# Substitutions in a minibinder against the repressor ComR

Target, the HTH-type transcriptional repressor ComR from Planctomycetales (possibly one domain of it): MTRGRPREFDEKKALEAALEVFWRKGYEGASCDELLSAMGLNAGSMYAAFGDKQALYDKAFELYCETVFSKGAAALDGPGTPLENVKAMIQGISDHMSSPECKGCFVGNTLIEFGAENKEIAEMARRVMKHFQTALEQKLKAAQESGELSENVAPTEMALFLVNMAQGLNVMARANAGKEAIQSITQTALAML

Starting binder, 63 residues: SRRSDDDEADAEFEKFMRAMAKYGRAAKNAKNGDDAEEVEEARREFKSEYRKLRRVVRRKRQQ

Folding the sequences together gives this model.
Amino acid sequence: MTRGRPREFDEKKALEAALEVFWRKGYEGASCDELLSAMGLNAGSMYAAFGDKQALYDKAFELYCETVFSKGAAALDGPGTPLENVKAMIQGISDHMSSPECKGCFVGNTLIEFGAENKEIAEMARRVMKHFQTALEQKLKAAQESGELSENVAPTEMALFLVNMAQGLNVMARANAGKEAIQSITQTALAML
Amino acid sequence: SRRSDDDEADAEFEKFMRAMAKYGRAAKNAKNGDDAEEVEEARREFKSEYRKLRRVVRRKRQQ
Repeated sequence: MTRGRPREFDEKKALEAALEVFWRKGYEGASCDELLSAMGLNAGSMYAAFGDKQALYDKAFELYCETVFSKGAAALDGPGTPLENVKAMIQGISDHMSSPECKGCFVGNTLIEFGAENKEIAEMARRVMKHFQTALEQKLKAAQESGELSENVAPTEMALFLVNMAQGLNVMARANAGKEAIQSITQTALAML
Repeated sequence: SRRSDDDEADAEFEKFMRAMAKYGRAAKNAKNGDDAEEVEEARREFKSEYRKLRRVVRRKRQQ
């Protein structure tokens, strides 16, 4: 019997399924049986490909950054003016949180579950969010320098507020607050810019 | 030292964020087979930078 299927294809599909379970249930809430069932693997195959449950979670975190967070990063580096790009990223977050498939922000969920613990994945999540905050701050400063954004806005404080608002949208999305509530919050934040 | 380690971690996060933005742009712009190589190259760069970042974070935590 020959192996005919590329390893990356099988691994990516299985990892996507694991991400969906972790995203919905969190680390502790996702049983090994549920993960194996969703992935279509037995325990031996999962351990051979991904390692233990913690290693699997770490790979799911990487996949989320690859497939979701990369869109936000691309928006900030988009073709518009600095302020236009900040607004585009905020709108993209809002659209993501309004999607019927959305289970919130996996980075934010990781921080909620592990942030008080001294874990590698919590440090990764903290630094990813801190970098977005810094990138936002830099764009807001550039928007002020160009005259797009009022000198009355404090870029450091506004960047922190916007990161906080995005995580609030995460909570609202998980609470099934609905598209209109999320869009209303988003428009309020955009009006401050 | 802690300051030197923080500087290294910040530098690796900047590289990681740049690789992520590059991948996001390549994936968004992909329209046909001519873009497939660019997307795959950007994906490999993203994965490489993520691994480097994990190593830096692990080393800092061991101090």

The site lay mostly on target helices, spanning D58 to D77 and N118 to F132. It combined a hydrophobic patch (F61, C65, F69, M124, V128, F132) with acidic residues (D58, E62, E66, D77, E120, E123) and the basic R127. The binder met it with two helices.

All structures and outcomes below were computed, not measured, with each predicted complex scored at its interface. Substitutions are always in the binder, and each variant was made from and compared with the running best, initially the starting design.

## F16→Y, L53→F and R61→L

With F16→Y in helix 1 and L53→F and R61→L in helix 2, predicted binding fell sharply. F16 had grazed target C65 and V128, L53 had rested on target M124, and R61 had hydrogen-bonded to target N118. The variant could not be placed reliably, leaving the cause open.

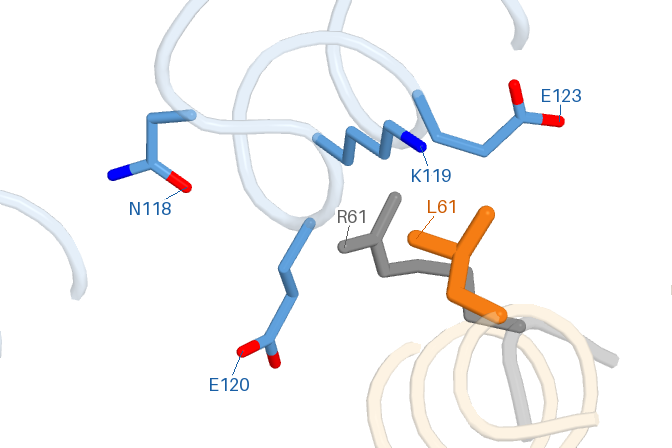
R61→L beside target N118, K119, E120 and E123, with the old side chain gray, the new one orange and target residues blue. In every panel, a dashed line is a polar contact in that particular model; only those that persist from model to model count as bonds in the text.

## A21→L and K47→M

A21→L in helix 1 with K47→M in helix 2 was far inferior by the score, and its position on the target was uncertain. Leucine may have crowded target A73, where alanine had fitted, while methionine could not reproduce the salt bridge from K47 to target E66.

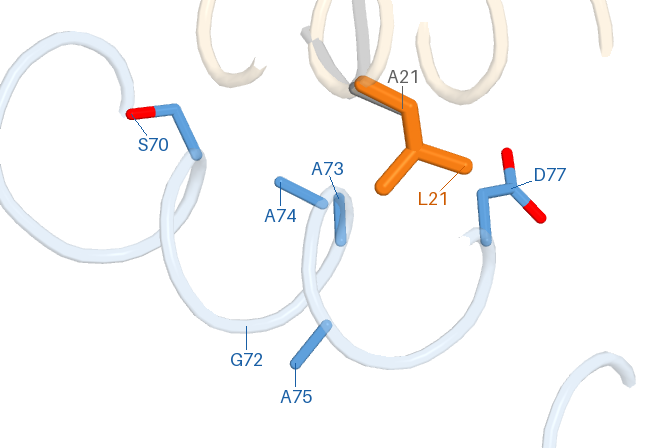
A21→L near target S70, A73, A74 and D77, with the variant overlaid on the earlier design's pose.

## K47→H

K47→H alone improved the modelled interface and became the running best. In place of lysine's salt bridge to target E66, histidine hydrogen-bonded to and lay against both target E62 and E66. Engaging both carboxylates apparently outweighed losses elsewhere, including the salt bridge from binder D6 to target R127.

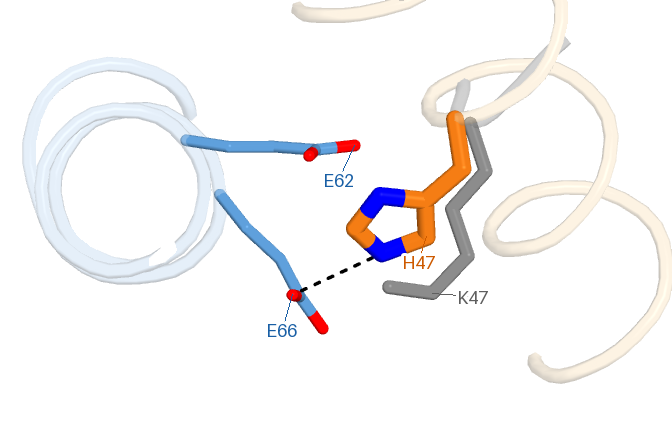
K47→H with target E62 and E66.

## D6→V, R54→M and K60→M

Computed binding dropped steeply with D6→V in helix 1 and R54→M and K60→M in helix 2. No dependable complex emerged. D6 and K60 had merely been near target R127, whereas R54 had formed salt bridges with target D58 and E120, making its lost charge the likeliest cause.

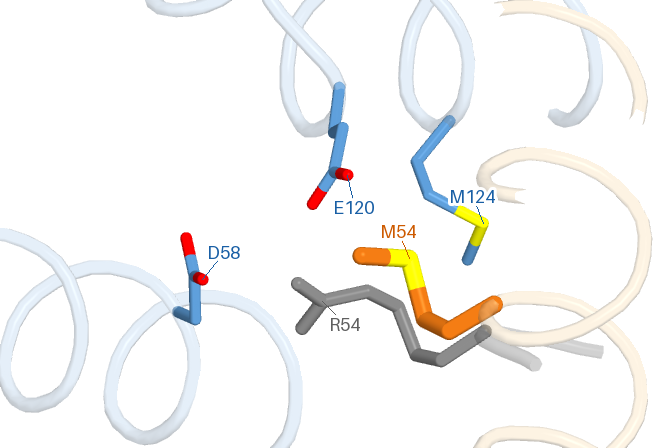
R54→M with target D58, E120 and M124.

## F13→L and A21→S

F13→L and A21→S, both in helix 1, raised computed binding, and both were carried forward. Leucine kept phenylalanine's packing against target R127 and H131, though not V128. Serine stayed against target A73 and added a hydrogen bond to target D77, a plausible but unisolated source of the gain.

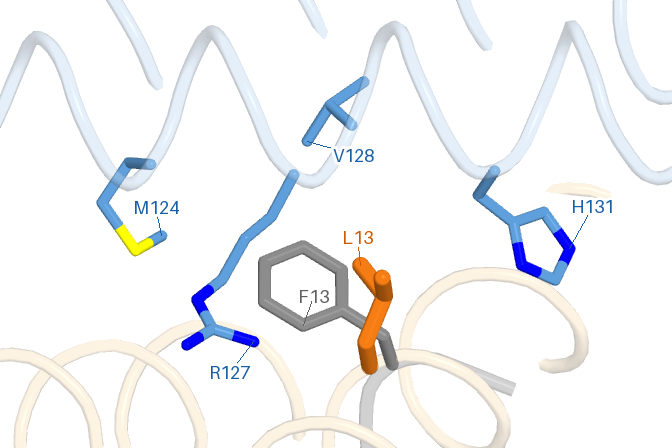
F13→L among target M124, R127, V128 and H131.

## D6→T and R54→Y

The modelled interface deteriorated greatly with D6→T and R54→Y. Threonine lost the salt bridge that D6 made with target R127 in the running best. Tyrosine still touched target M124 but offered target D58 a hydrogen bond instead of a salt bridge. Either lost charge could have mattered.

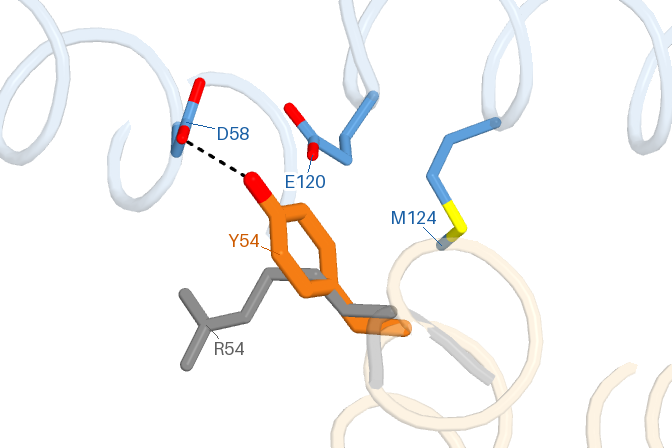
R54→Y with target D58, E120 and M124.

## G24→T and Y50→H

G24→T in helix 1 and Y50→H in helix 2 greatly reduced predicted binding, leaving no trustworthy arrangement. Glycine had skimmed target S70 and A74, perhaps with little room for threonine. Y50 had covered target F61, E62 and M124, a largely nonpolar surface that the smaller, polar histidine might suit poorly.

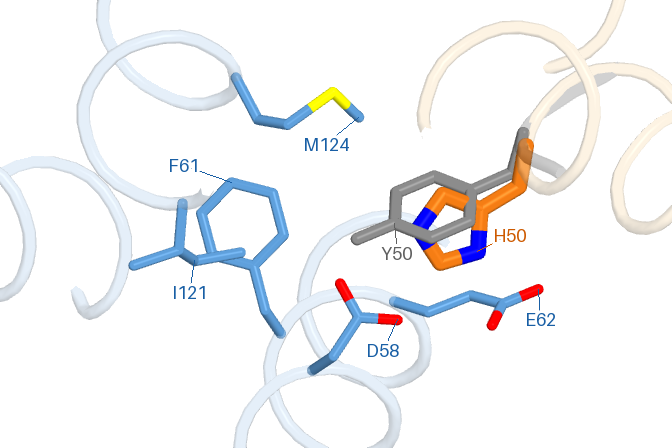
G24→T's accompanying substitution, Y50→H, near target D58, F61, E62 and M124, overlaid on the earlier design's pose.

## F46→Y and R61→D

F46→Y with R61→D, both in helix 2, proved markedly inferior by the score. Tyrosine retained the packing on target C65 and E66 and added hydrogen bonding to the target backbone. Aspartate largely lost arginine's contact with target E120 and brought a like charge near it, so repulsion may have contributed.

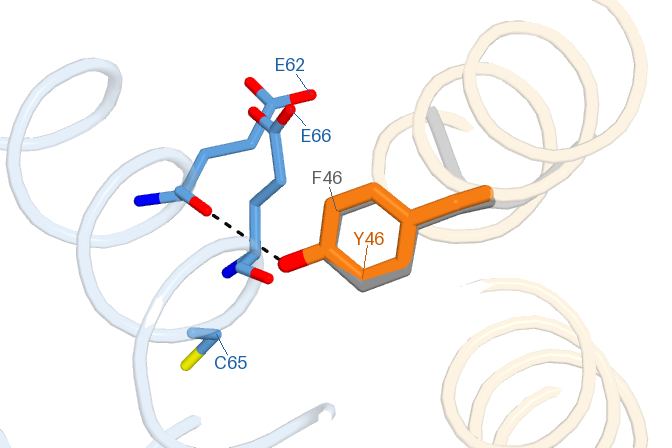
F46→Y with target E62, C65 and E66.

## H47→Y and L53→E

After H47→Y and L53→E, computed binding went far down. Tyrosine kept histidine's hydrogen bond to target E66 but not to E62. Glutamate gained a salt bridge to target R127, yet placed a charge against the hydrophobic target M124, where leucine had been. That burial may have been costly.

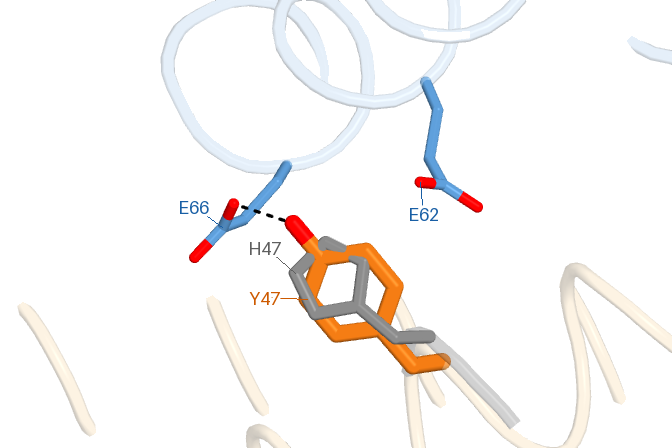
H47→Y with target E62 and E66.

## F46→Q

F46→Q by itself caused a large fall in predicted binding. Phenylalanine had lain against target C65 and E66, and with glutamine the binder could not be positioned with confidence. A flexible amide was probably a poor replacement for that broad nonpolar face.

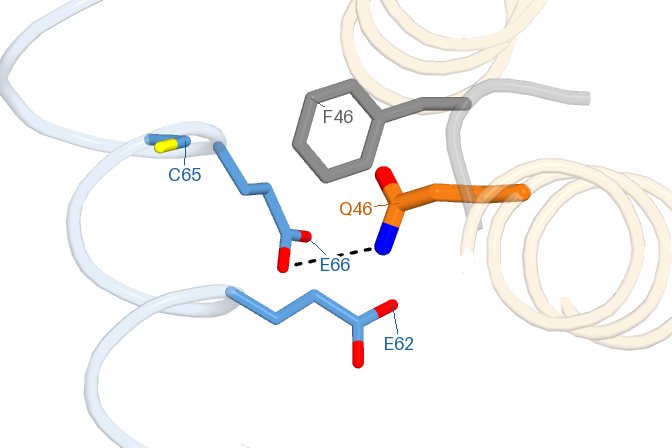
F46→Q with target E62, C65 and E66.

## M20→A and R58→A

M20→A in helix 1 and R58→A in helix 2 lowered computed binding. Methionine had reached across target C65, F69, S70, A73 and F132, whereas alanine touched only S70. Truncating R58 removed its salt bridge to target E120. The costs of the two losses could not be separated.

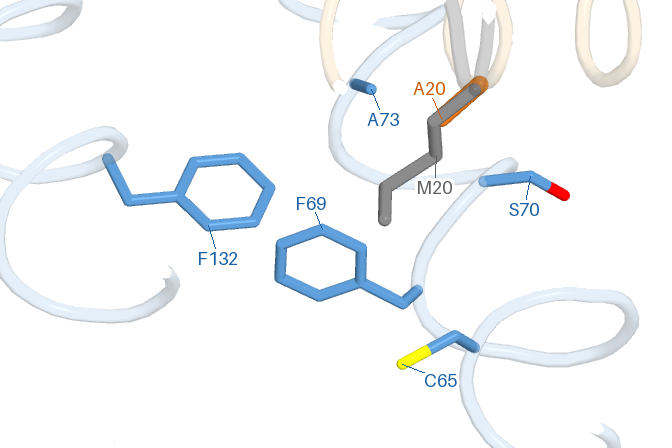
M20→A among target C65, F69, S70, A73 and F132.

## R54→Q

With R54→Q alone, the modelled interface deteriorated severely. Glutamine still lay against target M124 but lost the salt bridge to target D58, suggesting that a neutral polar group could not stand in for the positive charge.

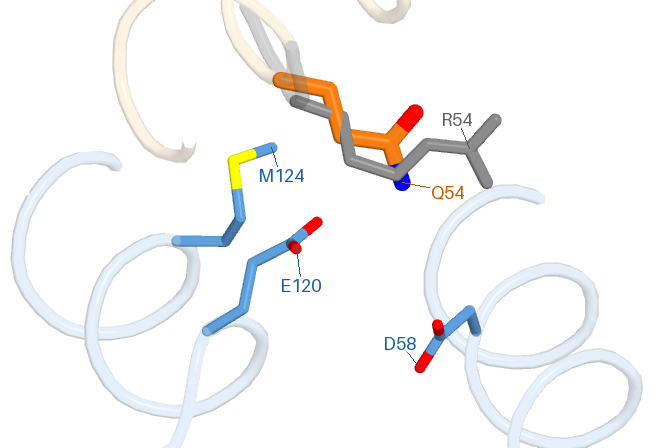
R54→Q with target D58, E120 and M124.

## M17→I, M20→L and S21→F

M17→I, M20→L and S21→F in helix 1 left predicted binding much reduced and the binder's placement unresolved. M17 had packed against target H131 and F132, with M20 alongside it. Branched replacements may have fitted less well than flexible methionines, and phenylalanine lacked serine's hydroxyl for target D77.

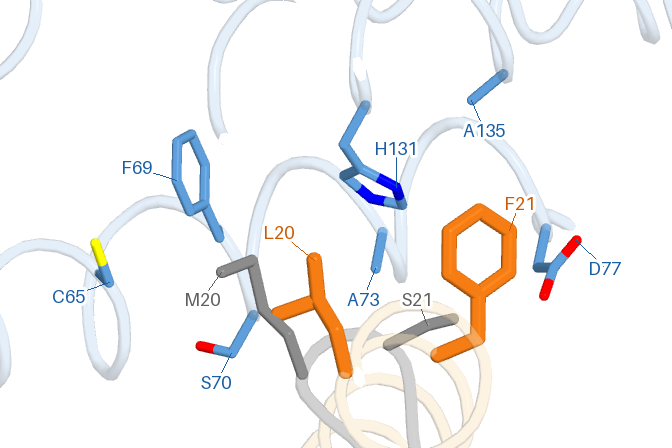
M20→L and S21→F near target C65, F69, S70, A73, D77 and H131.

## S21→Y, Y23→Q and L53→N

S21→Y and Y23→Q in helix 1, together with L53→N, were far inferior by the score. Y21 reached target H131 but lost the hydrogen bond to target D77. Q23 gave up tyrosine's hydrogen bond to target E66 and its contact with target S70. N53 hydrogen-bonded to target R127 but put a polar group on target M124, another possible cost.

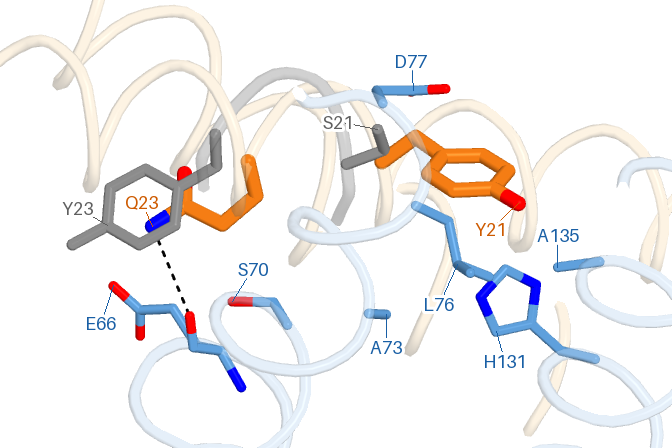
S21→Y and Y23→Q near target E66, S70, A73, D77 and H131.

## R54→T

R54→T on its own sent computed binding sharply down. The short, neutral threonine lost the salt bridge to target D58 and only brushed target E120 and M124. As with glutamine, the missing charge was a likely reason, here compounded by shorter reach.

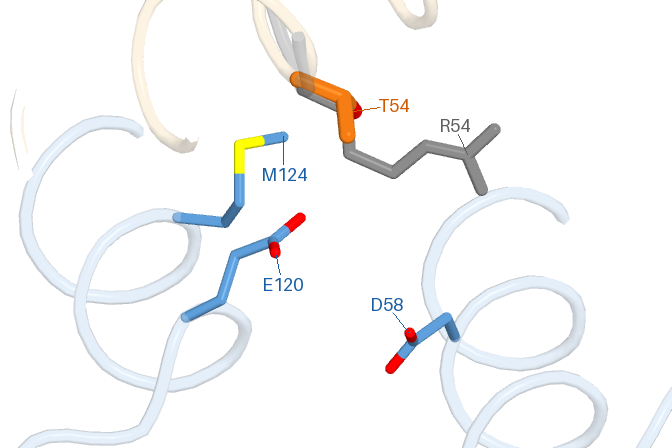
R54→T with target D58, E120 and M124.

## F16→V

Predicted binding was greatly reduced by F16→V. Phenylalanine had only grazed target C65 and V128, and valine made no lasting contact, so direct contacts hardly explained the effect. Binder M20, Y23 and R25 also lost interactions, hinting that the ring had supported the position of helix 1.

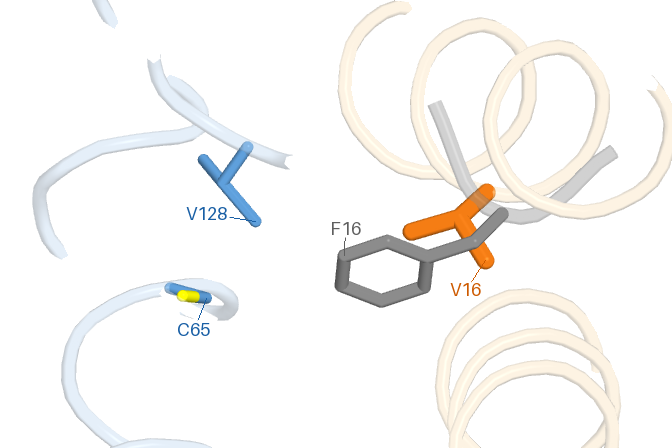
F16→V with target C65 and V128.

## Y50→F, L53→F and R54→K

Y50→F, L53→F and R54→K in helix 2 were together superior by the score and became the running best. F50 gave up tyrosine's hydrogen bond to target D58 but stayed on target F61, E62 and M124. F53 extended leucine's packing from target M124 to R127. K54 kept the positive charge and paired with target E120 as well as D58. No substitution could be credited individually.

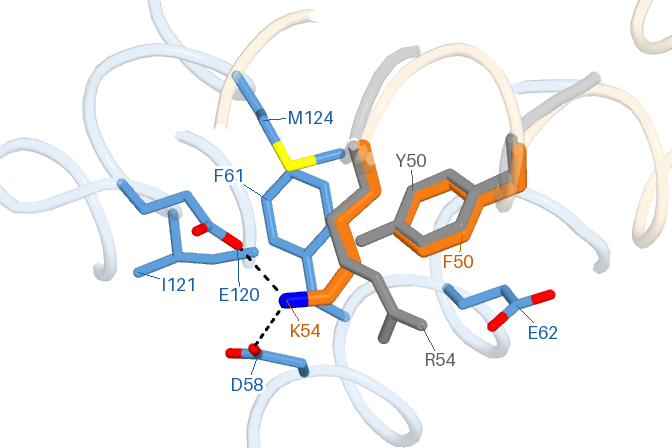
Y50→F and R54→K near target D58, F61, E62, E120 and M124.

## R25→A, E49→R and R61→L

R25→A in helix 1, with E49→R and R61→L in helix 2, left predicted binding essentially unchanged and was not carried forward. Alanine lost most of arginine's contact with target A74, and position 49 stayed clear of the target. L61 still lay against target K119 and E120, but lost the hydrogen bond to the target N118 backbone and the salt bridge to target E123.

Since L53→F and R61→L had now each been tolerated, F16→Y became the main suspect in the first variant, although the backgrounds differed.

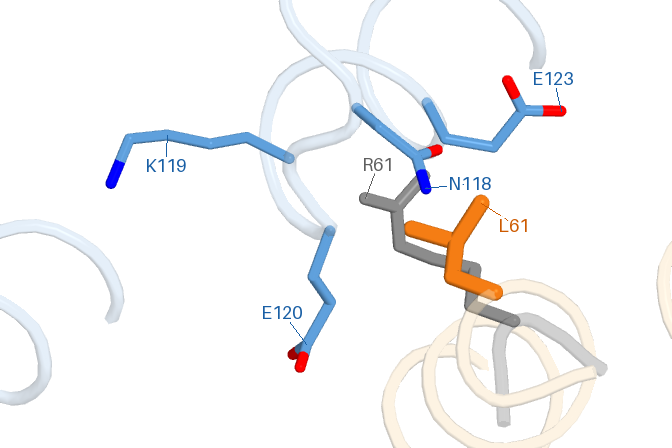
R61→L with target N118, K119, E120 and E123.

## The resulting design

The best design overall carried F13→L, A21→S, K47→H, Y50→F, L53→F and R54→K. It was far superior to the start by the score, with a confidently predicted interface.

Final sequence: SRRSDDDEADAELEKFMRAMSKYGRAAKNAKNGDDAEEVEEARREFHSEFRKFKRVVRRKRQQ

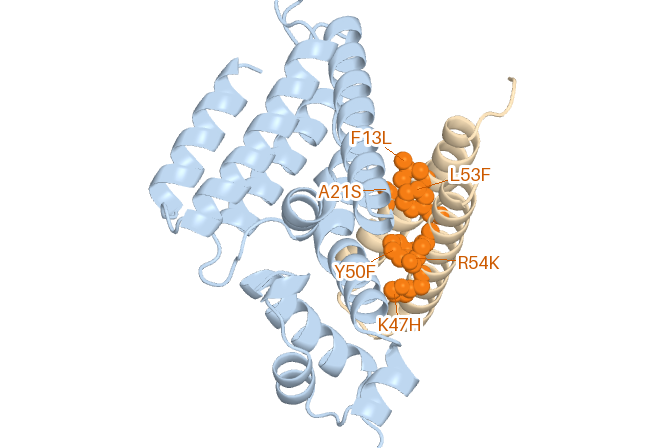
The final complex, with the target pale blue, the binder pale orange and side chains that differ from the start as orange spheres.

## What the predictions favored against ComR

The predictions favored a nonpolar core bordered by matched polar groups. In binder helix 1, L13, M17 and M20 covered the surface from target R127 and F132 across to C65 and A73. In helix 2, F46 lay on target C65, while F50 and F53 gathered around target M124. Single substitutions supported keeping phenylalanine at binder positions 46 and 16, despite the latter's scant contact.

Binder position 54 called for a long, positive side chain facing target D58 and E120, and histidine at 47 suited target E62 and E66. Less directly supported were serine at 21 for target D77, tyrosine at 23 for target E66, arginine at 58 for target E120, and aspartates at 6 and 10 for target R127. Binder positions 25, 49 and 61 appeared more tolerant.

The clearest changes to avoid were a neutral residue at binder position 54, glutamine at 46 and valine at 16. Bulky residues at 21, polar ones at 53, alanine at 20 and aspartate at 61 also accompanied lower predicted binding, though only in combination with other substitutions.